Nanobody mutations against the manganese transport regulator

The target, a manganese transport regulator from Bacillaceae: MASPSAEKYLEEIYNILQDREFTSVTEIARSLNVSLSSVTKMVQKLNKEKYLHYQRYGKIRMTEKGKAKGKELALNHKILEEFFRLIDLEAEQIDREITNIEYYISGNAVSKIKNFIKKEKGQ

The starting nanobody: EVQLVESGGGLVQAGGSLRLSCAASGFTGRIIQTYWYRQAPGKEREWVAAILLADVTMYADSVKGRFTISRDNSKNTVYLQMNSLKPEDTAVYYCNVRRYLPSTGQYEYWGQGTQVTVSS

The site is mostly helical and rich in charged residues. The nanobody's CDR2 loop lies along target H77 to R85, CDR1 and the neighbouring framework meet target A91 and E92, and CDR3 reaches from target T99 across to L32 and N33. Numbering is sequential along each chain, not by an antibody scheme.

Structures and outcomes alike are computed rather than measured, with each effect on binding judged from the modelled interface. Every mutant is made from the template, meaning the best design so far.

1. Do V56→A in CDR2 and Y100→L in CDR3 together improve or spoil binding? They are predicted to spoil it badly. V56 lies against target K78, E81, E82 and R85, whereas alanine only grazes E81 and R85, and binder T57 loses its backbone hydrogen bond to R85. L100 keeps the backbone bonds to target D95 and T99 but no longer packs against T99. Lost packing is a likely cause, though neither mutation can be singled out.

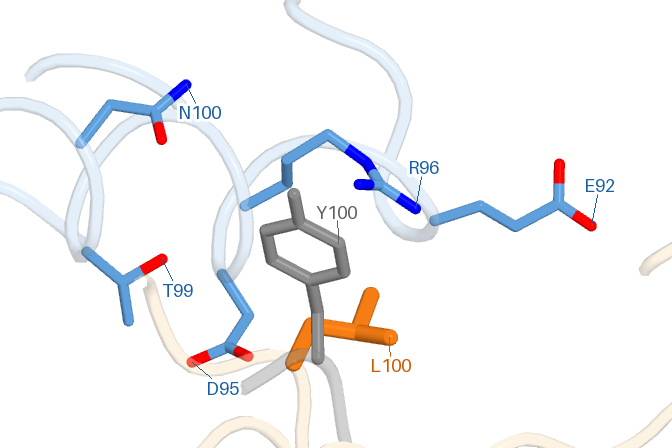
Y100→L beside target D95, R96 and T99, with the old side chain gray, the new one orange and target residues blue. Here and below, any dashes link polar atoms that lie close in one sampled model; a bond that most other predictions lack is treated as absent in the text.

2. Does the D55→I mutant, in CDR2, gain or lose affinity? It loses a great deal of predicted affinity. D55 only brushes target E81, yet the mutant cannot be placed reliably on the target. The contacts do not explain this; perhaps aspartate helps shape the loop, as it often does in turns.

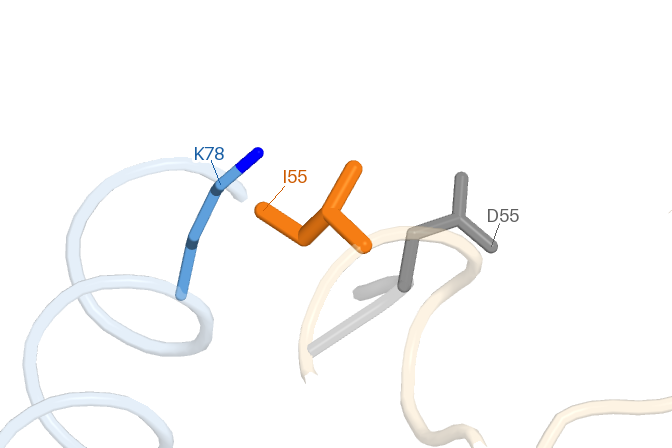
D55→I near target K78, with the mutant laid onto the template's pose.

3. Where does the mutant with T28→K in CDR1 and Y100→F in CDR3 stand relative to the template? Far behind in predicted binding. T28 rests against target E27 and R30, and Y100 against target R96 and T99, but the mutant's position is uncertain. Lysine might be repelled by target R30, or the tyrosine hydroxyl might matter; the pair cannot separate these possibilities.

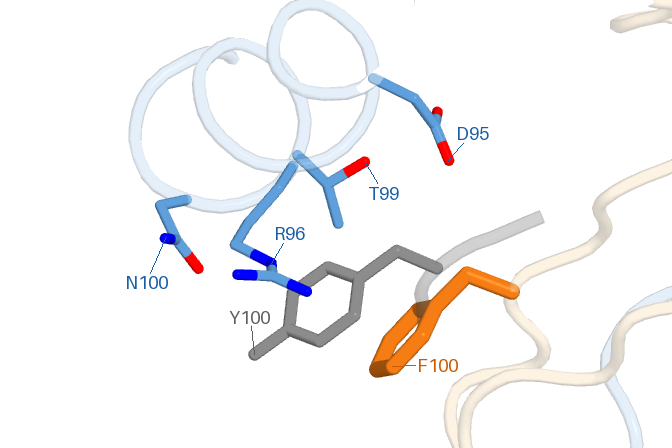
Y100→F near target D95, R96 and T99, with the mutant laid onto the template's pose.

4. Do A54→Q in CDR2 and S103→T in CDR3 tend to improve or spoil binding? By prediction, they seem to do neither. Q54 keeps alanine's contact with target K78 and backbone bond to E81, and adds packing against A74, H77 and E81. However, T103 lacks serine's hydrogen bond to target K8, and binder Y37 loses its bond to target E92. Gains and losses may cancel, and the starting design remains the template.

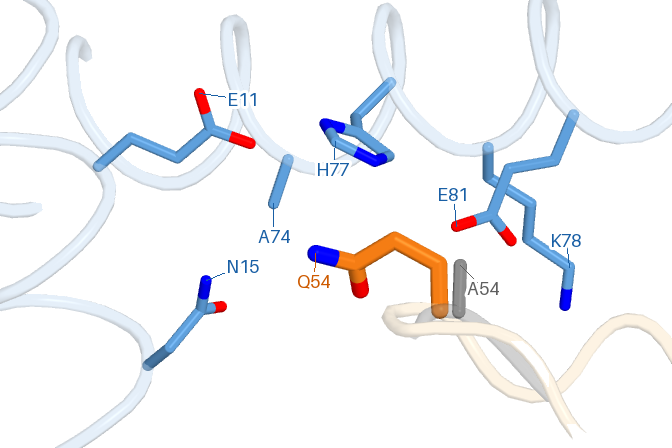
A54→Q beside target A74, H77, K78 and E81.

5. Does the L101→F mutant, in CDR3, gain or lose affinity? It gains predicted affinity. Leucine meets target L32, while phenylalanine covers both L32 and N33. Nearby, binder T104 trades packing against N33 for a hydrogen bond to it. The broad ring plausibly buries more of this partly hydrophobic patch. This mutant becomes the template.

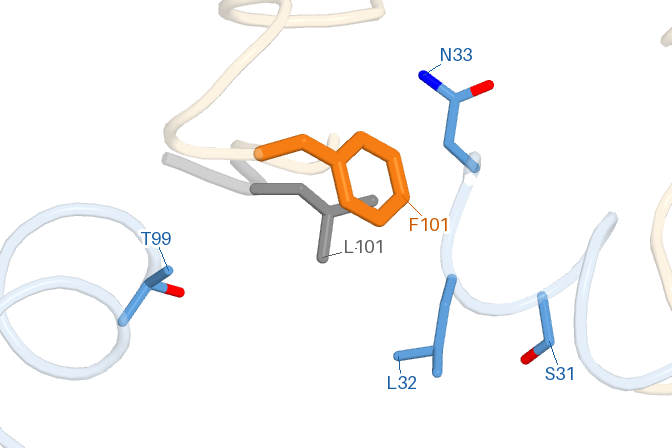
L101→F beside target S31, L32 and N33.

6. Where does Y35→F, in CDR1, stand against the template? About level in modelled binding. Removing the hydroxyl costs a hydrogen bond to the backbone of target A91, and binder Q33 loses its bond to target D95. The ring still rests on target A91 and E92, suggesting that its packing matters more than these bonds. The template keeps Y35.

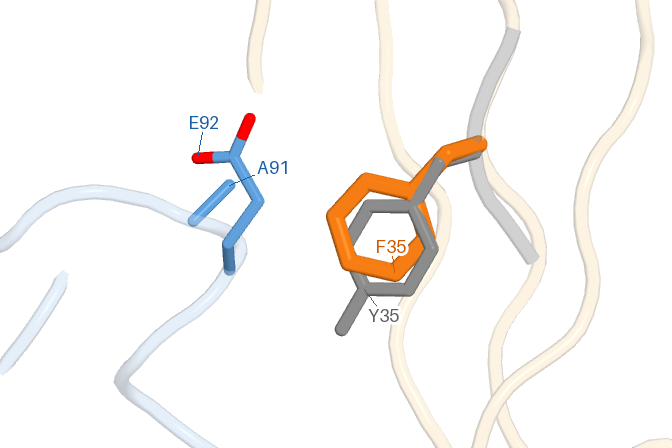
Y35→F beside target A91 and E92.

7. Do Q33→S in CDR1 and L53→R in CDR2 improve or spoil binding? They are predicted to improve it. R53 preserves leucine's packing against target H77 and backbone bond to E81, and adds a salt bridge to target E11. The shorter S33 gives up glutamine's hydrogen bond to target D95 and scarcely reaches it. The new charge pair is a plausible source of the gain, but neither mutation is tried alone. Both join F101 in the template.

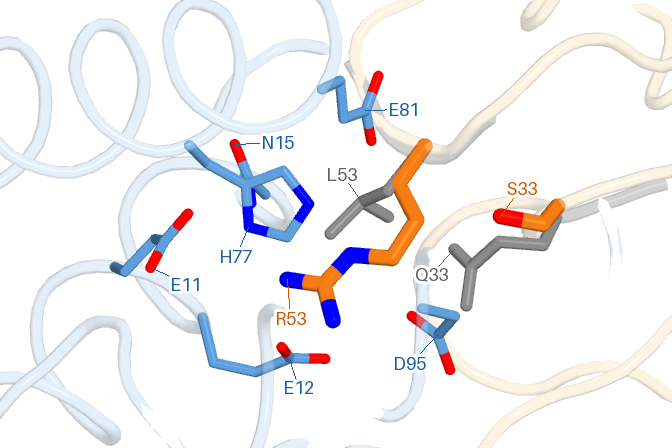
L53→R and Q33→S with target E11, H77, E81 and D95.

8. Does the L52→W mutant, in CDR2, gain or lose affinity? It is expected to lose affinity. Leucine fits against target E81 and I94, and tryptophan extends to R85 and A91 as well. Binder M58, however, loses its contact with target I94. The bulky ring may disturb its neighbour's packing, so touching more of the target need not help. L52 stays.

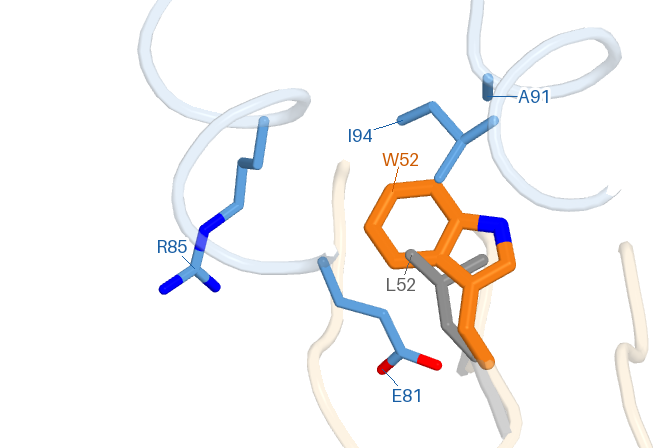
L52→W among target E81, R85, A91 and I94.

9. Where does the CDR3 reversion F101→L stand relative to the template? Behind it in predicted binding. This time leucine touches both target L32 and N33, as phenylalanine does, so the contacts alone do not explain the drop. The result agrees with mutant 5 and suggests that the ring fits this surface better. F101 stays.

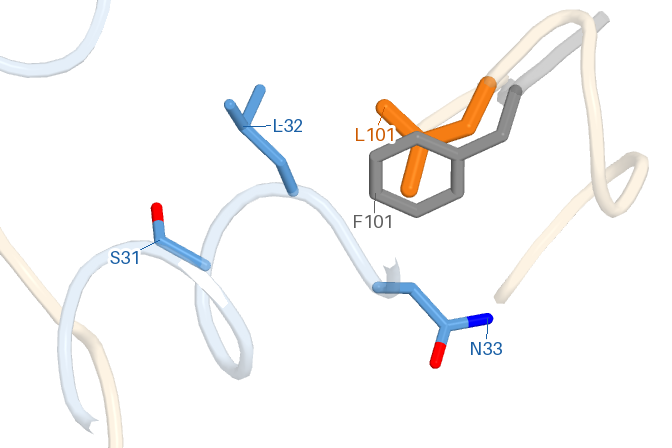
F101→L beside target S31, L32 and N33.

10. Does L52→N, in CDR2, tend to improve or spoil binding? It spoils predicted binding severely. Leucine gives target I94 and the carbon chain of E81 a nonpolar partner, and with asparagine no dependable pose emerges. Burying a polar amide here is probably costly.

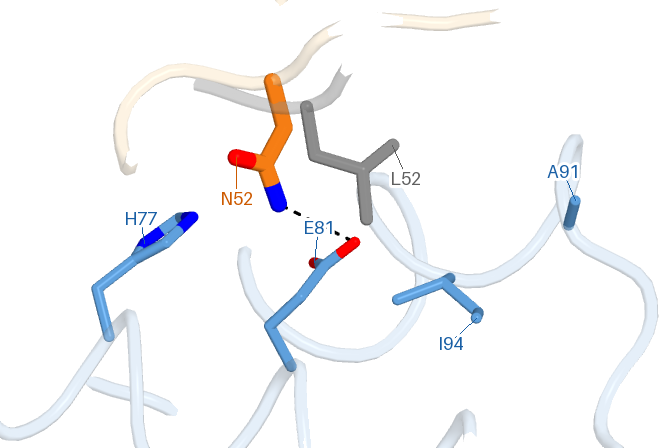
L52→N near target E81, A91 and I94.

11. Does the V56→R mutant, in CDR2, gain or lose affinity? Its computed affinity falls sharply. Arginine forms a salt bridge with target E82, but gives up valine's packing against K78 and R85 and approaches the positive charge of target K121. As with alanine in mutant 1, binder T57 loses its backbone bond to target R85. Valine's compact fit appears to be worth more than the added charge pair.

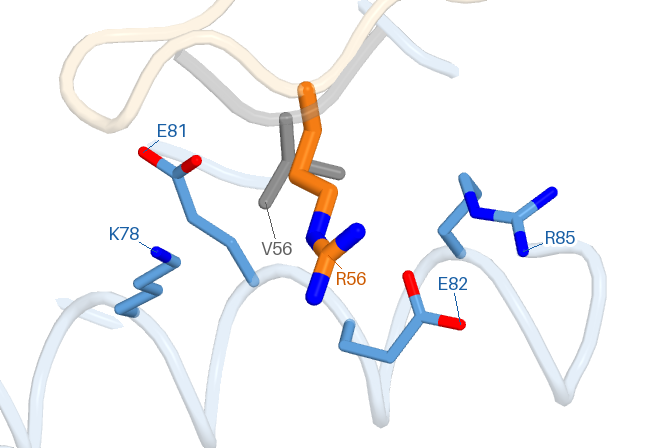
V56→R among target K78, E81, E82 and R85.

12. Where does F101→V, in CDR3, stand against the template? Behind it in modelled binding. Where the ring covers target L32 and N33, valine only skims L32 and K8, and binder T104 loses its hydrogen bond to N33. Valine is probably too short to cover the patch.

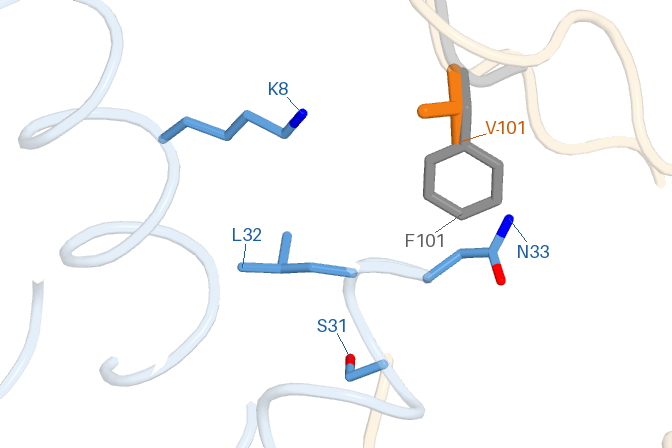
F101→V near target K8, L32 and N33.

13. Do L52→N and M58→I, both in CDR2, improve or spoil binding? They are predicted to spoil it greatly. In the template, L52 and M58 both lean on target I94, and M58 also meets R85 and A91. The mutant has no trustworthy placement. Since L52→N alone causes a large drop, this says little about isoleucine at 58.

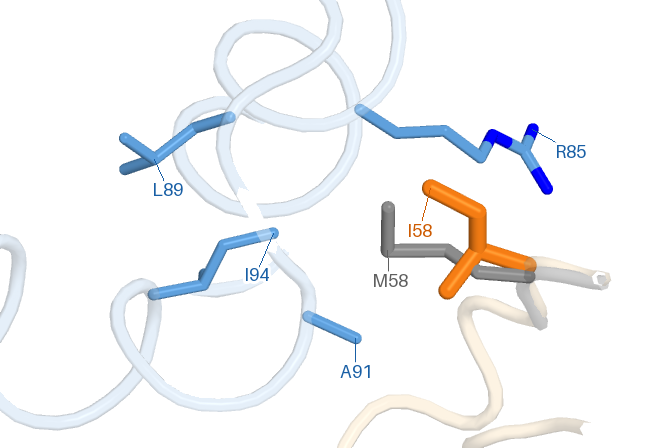
M58→I near target R85, A91 and I94, with the mutant laid onto the template's pose.

14. Does the mutant with A50→L and L52→F, both in CDR2, gain or lose affinity? The prediction is a large loss. L50 presses against target A91, which alanine hardly reaches, and F52 adds target D95 to leucine's contacts. Meanwhile binder Y35 loses both its bond to and its packing against target A91, and binder V56 parts from target K78. The added bulk may crowd the interface, though each mutation's share is unknown.

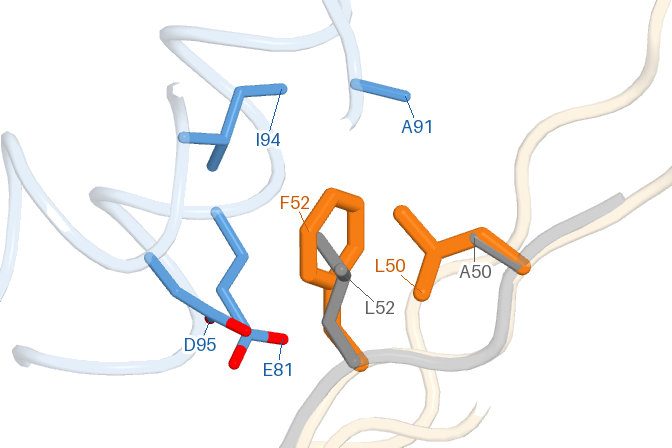
L52→F and A50→L with target E81, A91, I94 and D95.

15. Where does M58→G, in CDR2, stand relative to the template? Far behind in predicted binding. Methionine spans target R85, A91 and I94, while glycine makes only faint contact with the first two. Binder Y35 also loses its hold on A91. New hydrogen bonds elsewhere, including binder S33 to target D95, apparently cannot make up for the missing side chain.

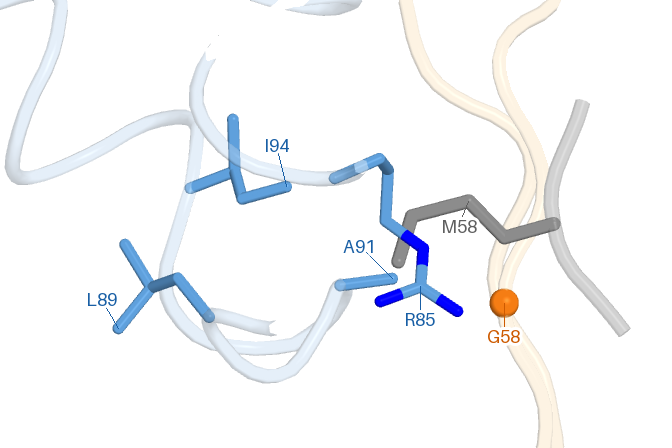
M58→G near target R85, L89, A91 and I94.

16. Does F101→R, in CDR3, tend to improve or spoil binding? It is predicted to spoil it. Arginine still lies against target L32 and forms hydrogen bonds to the backbone of S31 and L32, but lacks the ring's contact with N33. Such bonds compete with water and may repay less than aromatic packing. The template is unchanged.

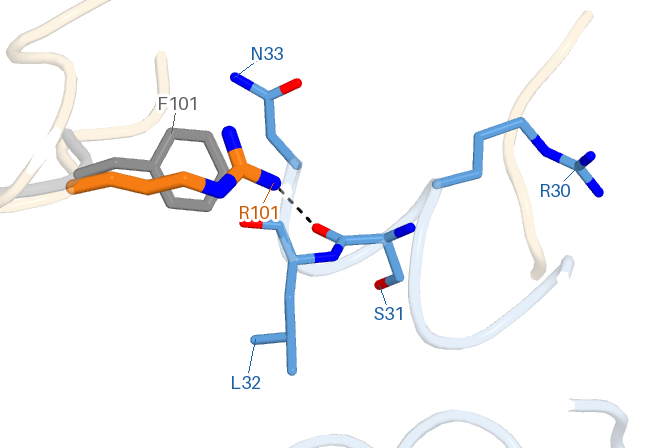
F101→R beside target R30, S31, L32 and N33.

The best design overall is mutant 7, which carries Q33→S, L53→R and L101→F. Its interface is modelled with confidence, and it is predicted to bind better than the start.

Its sequence: EVQLVESGGGLVQAGGSLRLSCAASGFTGRIISTYWYRQAPGKEREWVAAILRADVTMYADSVKGRFTISRDNSKNTVYLQMNSLKPEDTAVYYCNVRRYFPSTGQYEYWGQGTQVTVSS

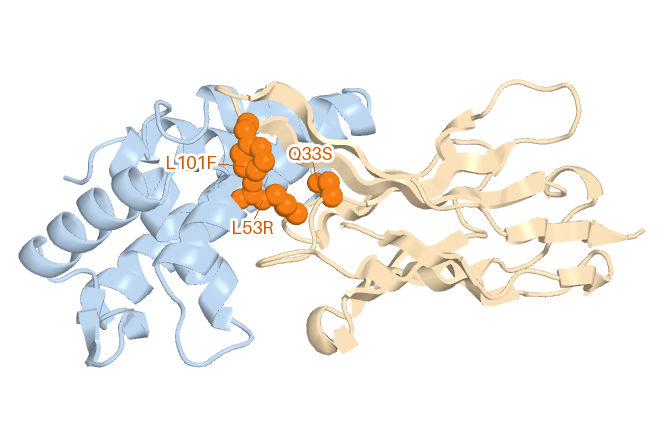
The whole final complex, with the target pale blue, the binder pale orange and the side chains of S33, R53 and F101 as orange spheres.

Against this highly charged site, the predictions favor closely fitted nonpolar side chains in CDR2: leucine at binder 52 and methionine at 58 around target I94, and valine at 56 against the helix from target K78 to R85. In CDR3, they favor phenylalanine at 101 over leucine, valine or arginine, covering target L32 and N33. They also favor arginine at 53, within reach of target E11, together with serine at 33. Either tyrosine or phenylalanine serves at binder 35.

The predictions argue against tryptophan or asparagine at binder 52, combined extra bulk at 50 and 52, arginine at 56 and glycine at 58. They support keeping D55 despite its slight contact, while the case for T28 and Y100 rests only on double mutants. A new contact or salt bridge looks most promising when it leaves the existing CDR2 packing intact.